# A nanobody against an Entamoeba FERM domain-containing protein

The target is a FERM domain-containing protein from Entamoeba, and the sequence used here may be just one domain of it.

Target sequence: MTKVVTMRIRFPKTYPVIYKTLRVDGELTVKASIEFIAEALHMPPEDGIGLYLPSAKKWLDNGTTLATYQEDIGEEDNVEYKYLNGKDEEEEEGNKKKKSGGCIFL

The site spans a helix, short stretches of strand and neighbouring loops, mixing hydrophobic side chains with several acidic ones. The binder is a nanobody (VHH) of 118 residues.

Starting design: QLQLVESGGGLVQAGGSLRLSCTASGSSFFMGWFRQGPGKEREFVASILVRLGSTYYADSVKGRFTISRDNAKNTLYLQMNSLKSEDTAVYYCAAGTGIRNDPLYPHWGKGTRVTVSS

The predicted pose of the binder on its target:
Amino acid sequence: MTKVVTMRIRFPKTYPVIYKTLRVDGELTVKASIEFIAEALHMPPEDGIGLYLPSAKKWLDNGTTLATYQEDIGEEDNVEYKYLNGKDEEEEEGNKKKKSGGCIFL
Amino acid sequence: QLQLVESGGGLVQAGGSLRLSCTASGSSFFMGWFRQGPGKEREFVASILVRLGSTYYADSVKGRFTISRDNAKNTLYLQMNSLKSEDTAVYYCAAGTGIRNDPLYPHWGKGTRVTVSS
């Protein structure tokens, strides 16, 4: 079954967009899908980028086809396109806000 | 606006070889070859992921056909060896975003005819 995988993708803050929905050939590996996504944004490919499923808390394996994850992706609001080394982690989760709203107690 | 022009088609005897060329005015994520035989639907032949160089083939041509690309000339090639009468078709150069999915290829050449005689 030749599937197109549709994903709403969240990007690092340094990228030209914050979110973009893309249709990706599901027969691509995750690694090739990352290259396609970069090209769709007119960005050079970067080493150390992965695809992450925030609700499942799962990184997608670069060597696996994207379609293998189609059900998992369908359960997410967004797929995260982000650095494996945590370069963009501080900007991301709600835990950054742990200081603004519920910071203190005594 | 992406223009694709095929060349190299012709008449060849079974068991023979032929090399198709496609010049392109630009590039795409994938470039590939499709073919349409007499009375048949258009079918995937081969494709190349332009940046990474990965190649993909229809089962019917694996081991006989080789896709390649000359980056400097922006030219796509299809080397066809051990040709069979079943390979008779119009061959189209195409550019798009998928491995083999015809709808993911929005840009097509006019085609070049290959006839394989017995």

Numbering runs sequentially along each chain and follows no antibody scheme. Structures and outcomes alike come from a computer model's assessment of the interface, not from measurement. Each step makes one or more mutations in the incumbent, the best binder design so far.

## Contacts with the target's Glu27 loop and helix

Step 1 changes isoleucine 99 to histidine, and computed binding goes down sharply. In the starting design, Ile99 makes a backbone hydrogen bond to target Asp25 and rests against target Glu27 and Leu28. The variant cannot be placed reliably on the target. A branched hydrocarbon probably suits the surface of Leu28 better than a polar ring does.

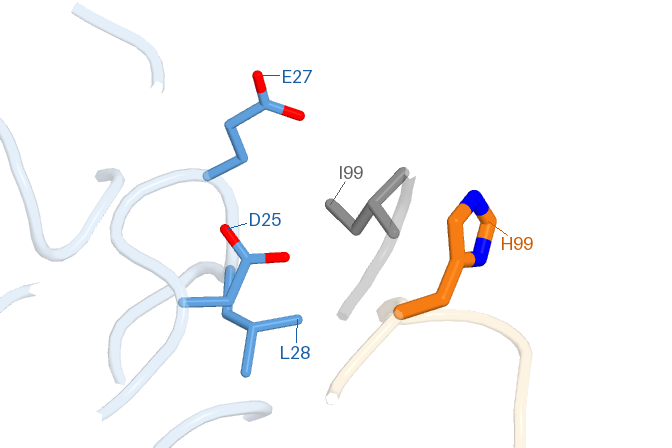
Isoleucine 99 to histidine beside target Asp25, Glu27 and Leu28, with the old side chain gray, the new one orange and target residues blue. These views use one predicted model apiece and draw its polar contacts as dashes; the text counts only contacts that most of the models share.

Step 2, phenylalanine 29 to aspartate, is predicted to impair binding severely. Phe29 lies against target Leu28 and the helix residues Glu35, Phe36 and Glu39, while the variant has no dependable bound position. Aspartate removes a broad nonpolar face and would bring negative charge near two glutamates, either of which could be costly.

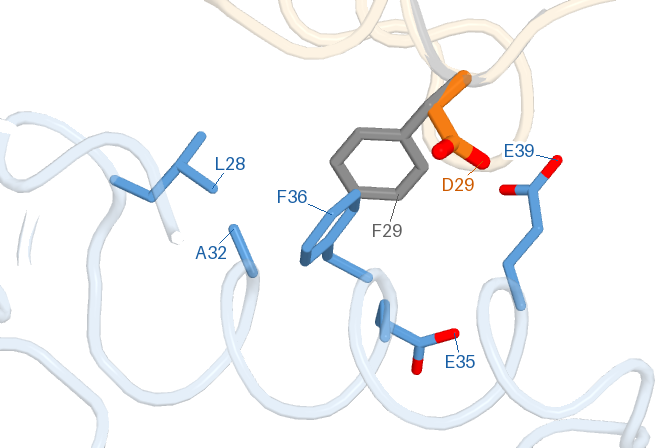
Phenylalanine 29 to aspartate, overlaid on the earlier pose, with target Leu28, Glu35, Phe36 and Glu39.

In step 3, arginine 100 to tyrosine makes the modelled interaction much weaker. Arg100 forms a salt bridge with target Glu27. Tyrosine is large and can donate a hydrogen bond, but it has no positive charge, and no convincing complex emerges.

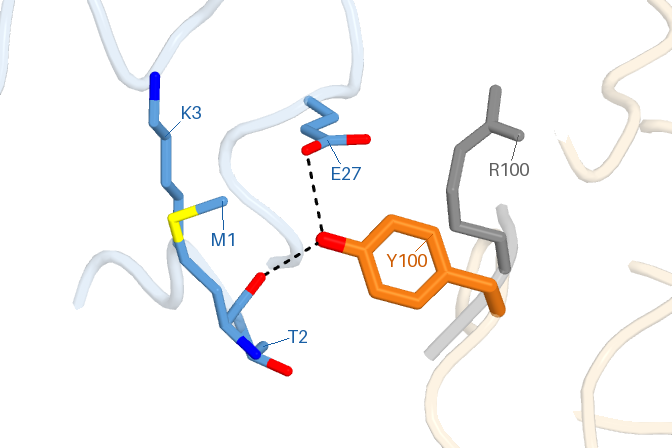
Arginine 100 to tyrosine, with target Met1, Thr2, Lys3 and Glu27.

Step 4 takes arginine 100 to serine, which is expected to hurt greatly. Serine has neither the reach nor the charge to replace the bridge to target Glu27, and the binder's placement becomes uncertain. Excess bulk cannot explain this loss.

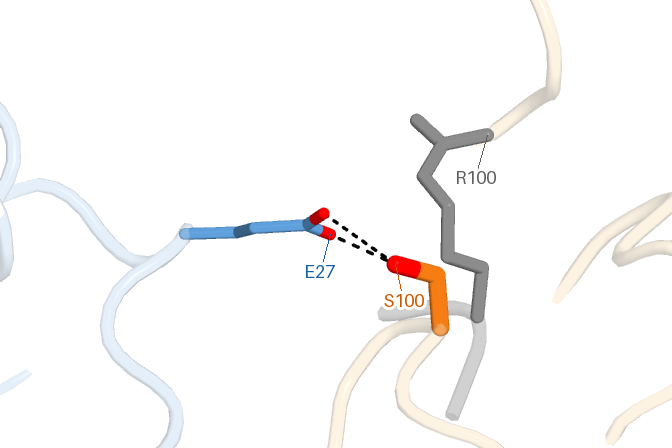
Arginine 100 to serine, with target Glu27.

Step 5, arginine 100 to phenylalanine, is far inferior by the score. A nonpolar ring offers no partner for the carboxylate of target Glu27, and the model again finds no trustworthy arrangement. All three replacements lack arginine's charge, which suggests that the salt bridge matters.

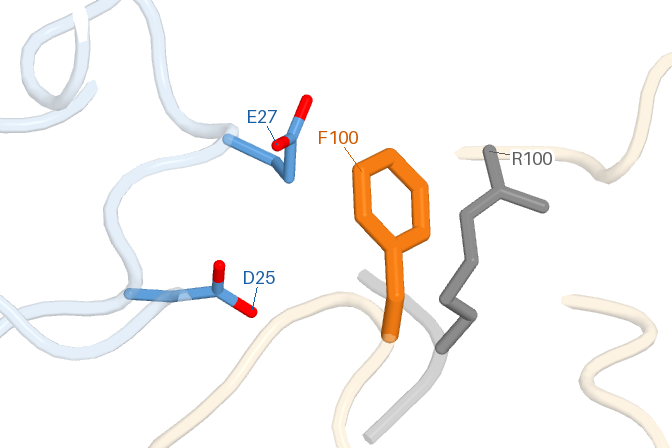
Arginine 100 to phenylalanine, with target Asp25 and Glu27.

Step 6 combines phenylalanine 29 to tryptophan, leucine 49 to histidine and isoleucine 99 to leucine, and computed binding falls steeply. Leu49 has no consistent target contact, but Phe29 sits on the target's helix and Ile99 on its Glu27 loop. Their replacements stay hydrophobic, so shape may matter. With three mutations and no reliable complex, none can be singled out.

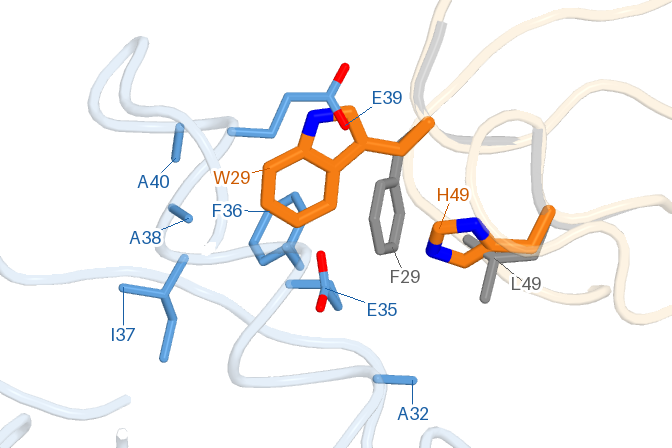
Phenylalanine 29 to tryptophan and leucine 49 to histidine, overlaid on the earlier pose, with target Glu35, Phe36 and Glu39.

Step 7 changes arginine 51 to tyrosine and is predicted to impair binding. Arg51 leans on target Pro45, whereas the variant's position is too uncertain to assign contacts. With target Glu35 and Glu39 nearby, a flexible cation may fit better than a neutral ring. The starting design remains the incumbent.

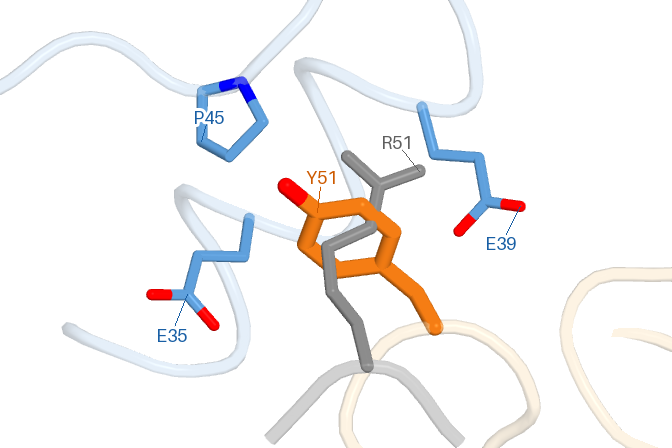
Arginine 51 to tyrosine, with target Glu35, Glu39 and Pro45.

## The binder's CDR3 loop and its neighbours

In step 8, proline 103 to glutamate is predicted to improve binding, and the variant becomes the incumbent. Pro103, in the third antigen-binding loop (CDR3), has no lasting contact with the target, and Glu103 only grazes target Arg23. Charge attraction is conceivable, but the contact is marginal, and releasing proline's constraint on the backbone could also account for the gain.

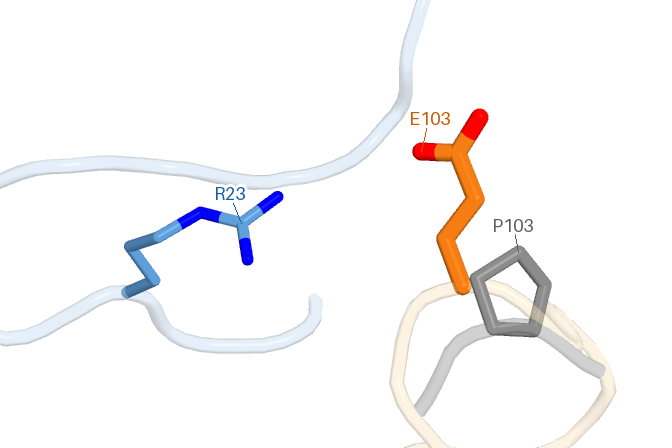
Proline 103 to glutamate, with target Arg23.

Step 9 makes three mutations, phenylalanine 30 to methionine, threonine 97 to methionine and glycine 98 to asparagine, and the modelled interaction gets far weaker. In the incumbent, Phe30 meets target Leu28, Thr97 meets target Phe36, and Gly98 just reaches target Asp25. The variant has no well-defined docking, so the loss could come from disturbed packing at any of these places.

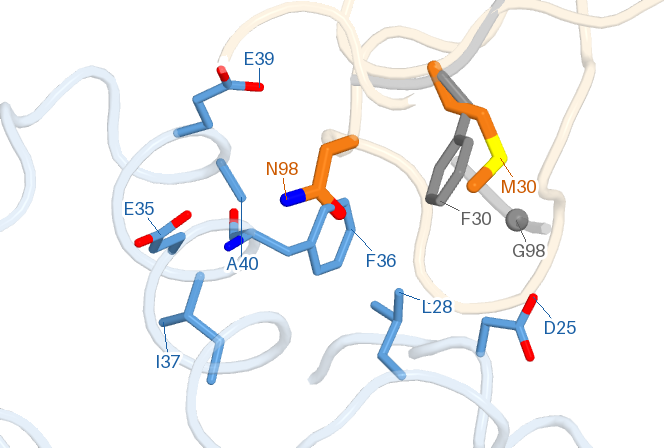
Glycine 98 to asparagine and phenylalanine 30 to methionine, overlaid on the earlier pose, with target Asp25, Leu28 and Phe36.

With aspartate 102 to leucine in step 10, computed binding goes up. Neither residue makes a steady contact with the target, so contacts do not explain the result. Removing a negative charge near an acidic site is one possible cause. Leu102 is carried forward alongside Glu103.

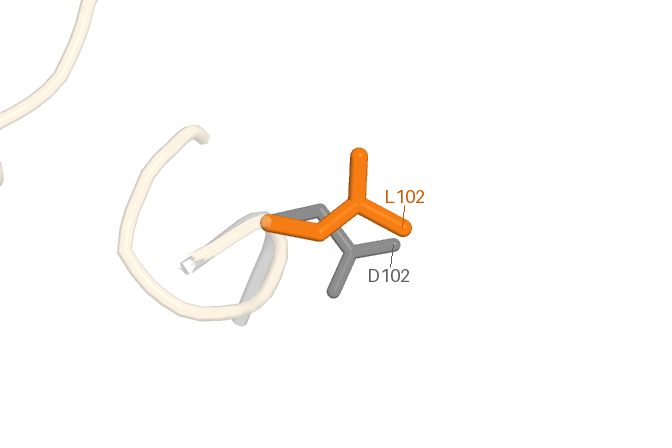
Aspartate 102 to leucine, with no target residue close enough to be drawn.

Step 11 brings together phenylalanine 29 to histidine, threonine 97 to isoleucine and isoleucine 99 to histidine, a set expected to hurt badly. Where Phe29 touches target Glu35, Phe36 and Glu39, His29 touches Phe36, Glu39 and Ala40. Ile97 still meets target Phe36, and His99 keeps the backbone hydrogen bond to target Asp25 and the neighbouring packing.

The whole binder shifts, bringing its Phe30 against target Phe36 and its Leu49 against target Glu35 and Phe36. New contacts need not make a better interface: polar rings may cover these surfaces less well, though the mutations are not separated here.

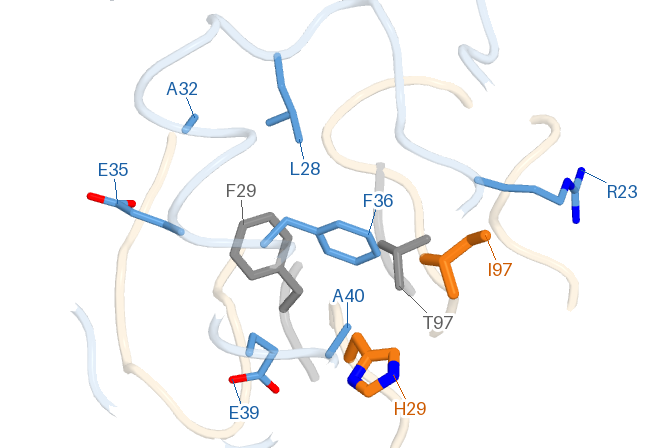
Phenylalanine 29 to histidine and threonine 97 to isoleucine, with target Glu35, Phe36, Glu39 and Ala40.

Step 12, glycine 98 to lysine, sends computed binding far down. Gly98 brushes target Asp25, so a lysine might seem well placed for a salt bridge, yet no credible complex results. The loop may need glycine's small size or its unusual backbone freedom.

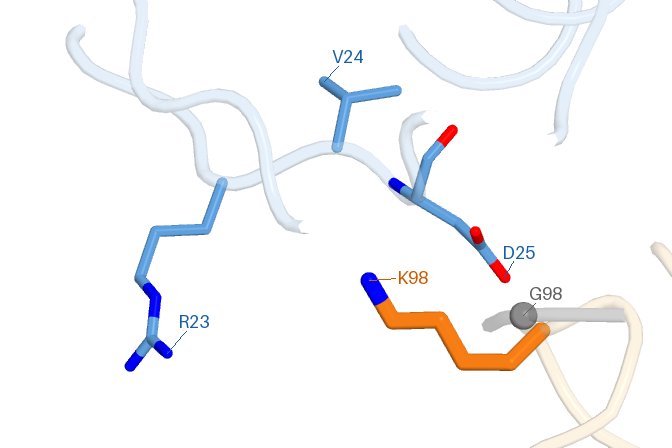
Glycine 98 to lysine, with target Arg23, Val24 and Asp25.

Step 13 changes phenylalanine 29 to methionine and is greatly inferior by the score. The ring's contacts with target Glu35, Phe36 and Glu39 give way to an uncertain placement. Hydrophobicity alone seems insufficient, and a flat, rigid phenyl ring probably fits the helix better than a flexible chain.

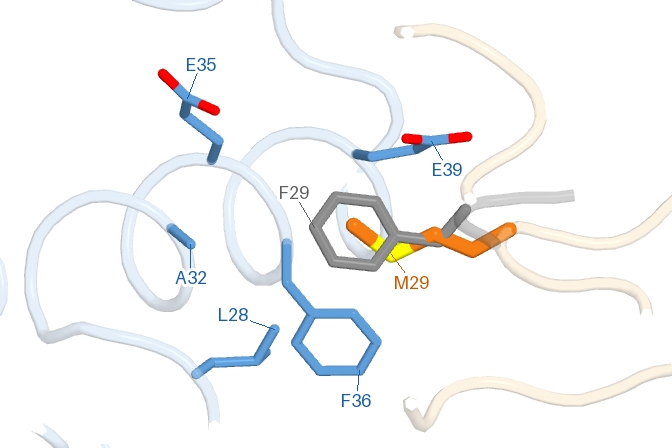
Phenylalanine 29 to methionine, with target Leu28, Ala32, Glu35, Phe36 and Glu39.

In step 14, glutamate 103 to leucine leaves predicted binding about the same, and the incumbent keeps Glu103. The faint contact with target Arg23 disappears at no evident cost. This suggests that the gain in step 8 owes more to losing proline than to adding a charge.

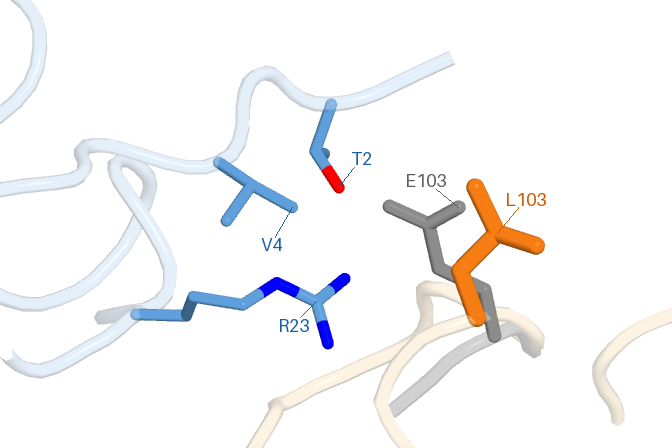
Glutamate 103 to leucine, with target Thr2, Val4 and Arg23.

Step 15 repeats arginine 100 to tyrosine, now alongside Leu102 and Glu103, and the modelled interaction again weakens drastically. Here Arg100 both lies against target Glu27 and pairs with its charge, while the variant lacks a reliable bound structure. The nearby mutations apparently do not make that pairing dispensable.

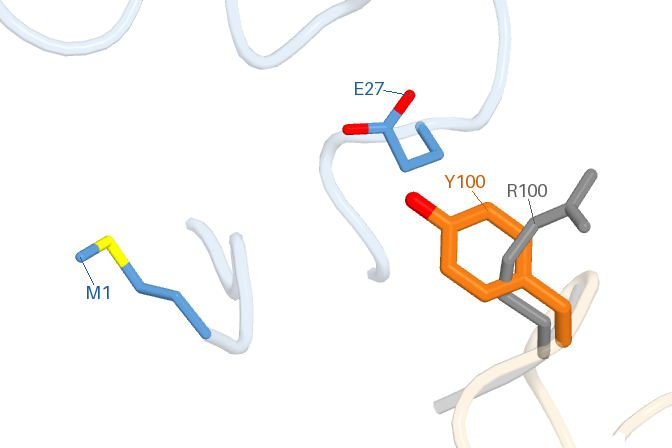
Arginine 100 to tyrosine, with target Met1 and Glu27.

## From the target's N-terminus and strands across to Pro45

Step 16 combines asparagine 101 to serine, glutamate 103 to histidine and leucine 104 to phenylalanine, and the modelled interaction gets stronger. All three enter the incumbent. Asn101 hydrogen bonds to the backbone of target Thr2, while Ser101 both hydrogen bonds to that residue and nestles against it. His103 also touches Thr2 and replaces a glancing contact with target Arg23 by a hydrogen bond.

Phe104 retains leucine's contacts with target Val4 and Asp25 and extends to Thr2 and Val24. The larger ring plausibly covers the strands more fully while its polar neighbours secure the edge, but the credit belongs to the set.

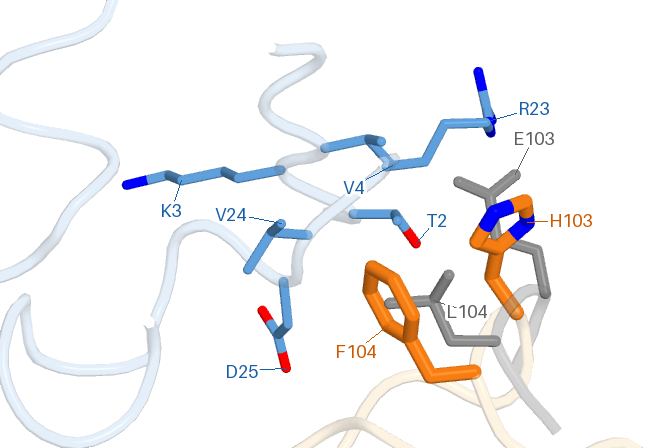
Leucine 104 to phenylalanine and glutamate 103 to histidine, with target Thr2, Val4, Arg23, Val24 and Asp25.

Step 17, threonine 97 to isoleucine, is expected to hurt binding. Both side chains contact target Phe36, but two of the incumbent's interactions vanish elsewhere: the salt bridge from binder Arg51 to target Glu35 and the hydrogen bond from binder His103 to target Arg23. The bulkier residue may nudge the binder enough to break distant polar contacts.

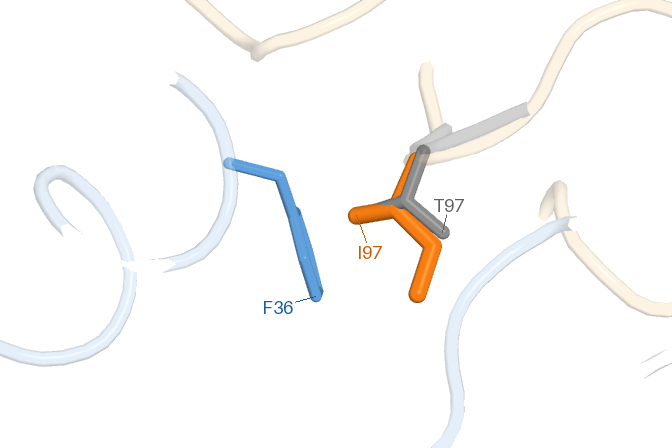
Threonine 97 to isoleucine, with target Phe36.

Step 18 changes arginine 51 to proline, leucine 52 to isoleucine and glycine 98 to proline, and computed binding drops heavily. Arg51 bridges to target Glu35 and rests on Pro45, while binder Leu52 and Gly98 skim target Glu35 and Asp25, respectively. The variant cannot be docked with confidence. Lost charge and two proline-stiffened loops are plausible causes that this step cannot separate.

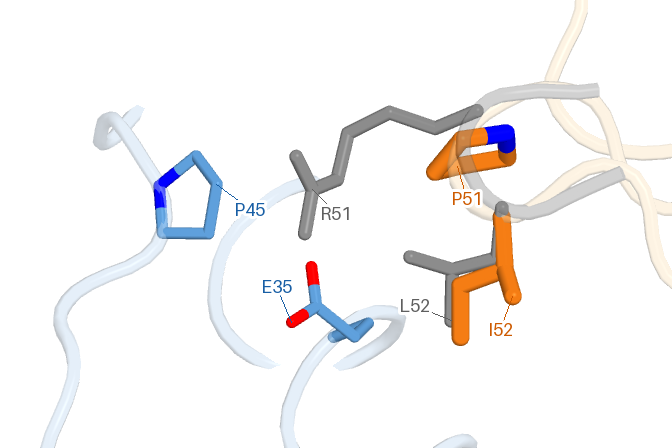
Arginine 51 to proline and leucine 52 to isoleucine, overlaid on the earlier pose, with target Glu35 and Pro45.

## The interface as a whole

The best design is the incumbent from step 16, which differs from the start by Ser101, Leu102, His103 and Phe104. It is far superior to the start by the score, and its interface is predicted with moderate confidence.

Final design: QLQLVESGGGLVQAGGSLRLSCTASGSSFFMGWFRQGPGKEREFVASILVRLGSTYYADSVKGRFTISRDNAKNTLYLQMNSLKSEDTAVYYCAAGTGIRSLHFYPHWGKGTRVTVSS

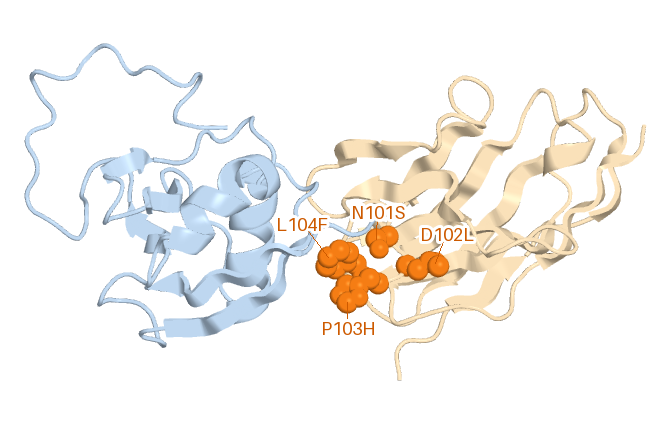
The whole final complex, with the target pale blue, the binder pale orange and the side chains that differ from the start as orange spheres.

The predictions favor a binder with closely fitted hydrophobic contacts: Phe29 on the target's helix around Phe36, and Phe30 and Ile99 against target Leu28. Between them, they favor compact threonine at binder position 97 and glycine at 98. The target's acidic residues are best met by positive side chains, with binder Arg100 pairing with Glu27 and binder Arg51 with Glu35.

Toward the target's N-terminus and strands, the favored combination is a small hydrogen-bonding residue at binder position 101, histidine at 103 and an aromatic ring at 104, although these are supported only as a group. Leucine is preferred to aspartate at 102, without a direct contact to explain it.

The predictions argue against neutral replacements for either arginine, a charged or flexible substitute for Phe29, a polar ring at 99, extra bulk at 97 or 98, and proline at 103. They favor preserving the contacts with the target's helix and Glu27 loop while using binder positions 101 to 104 to extend the interface.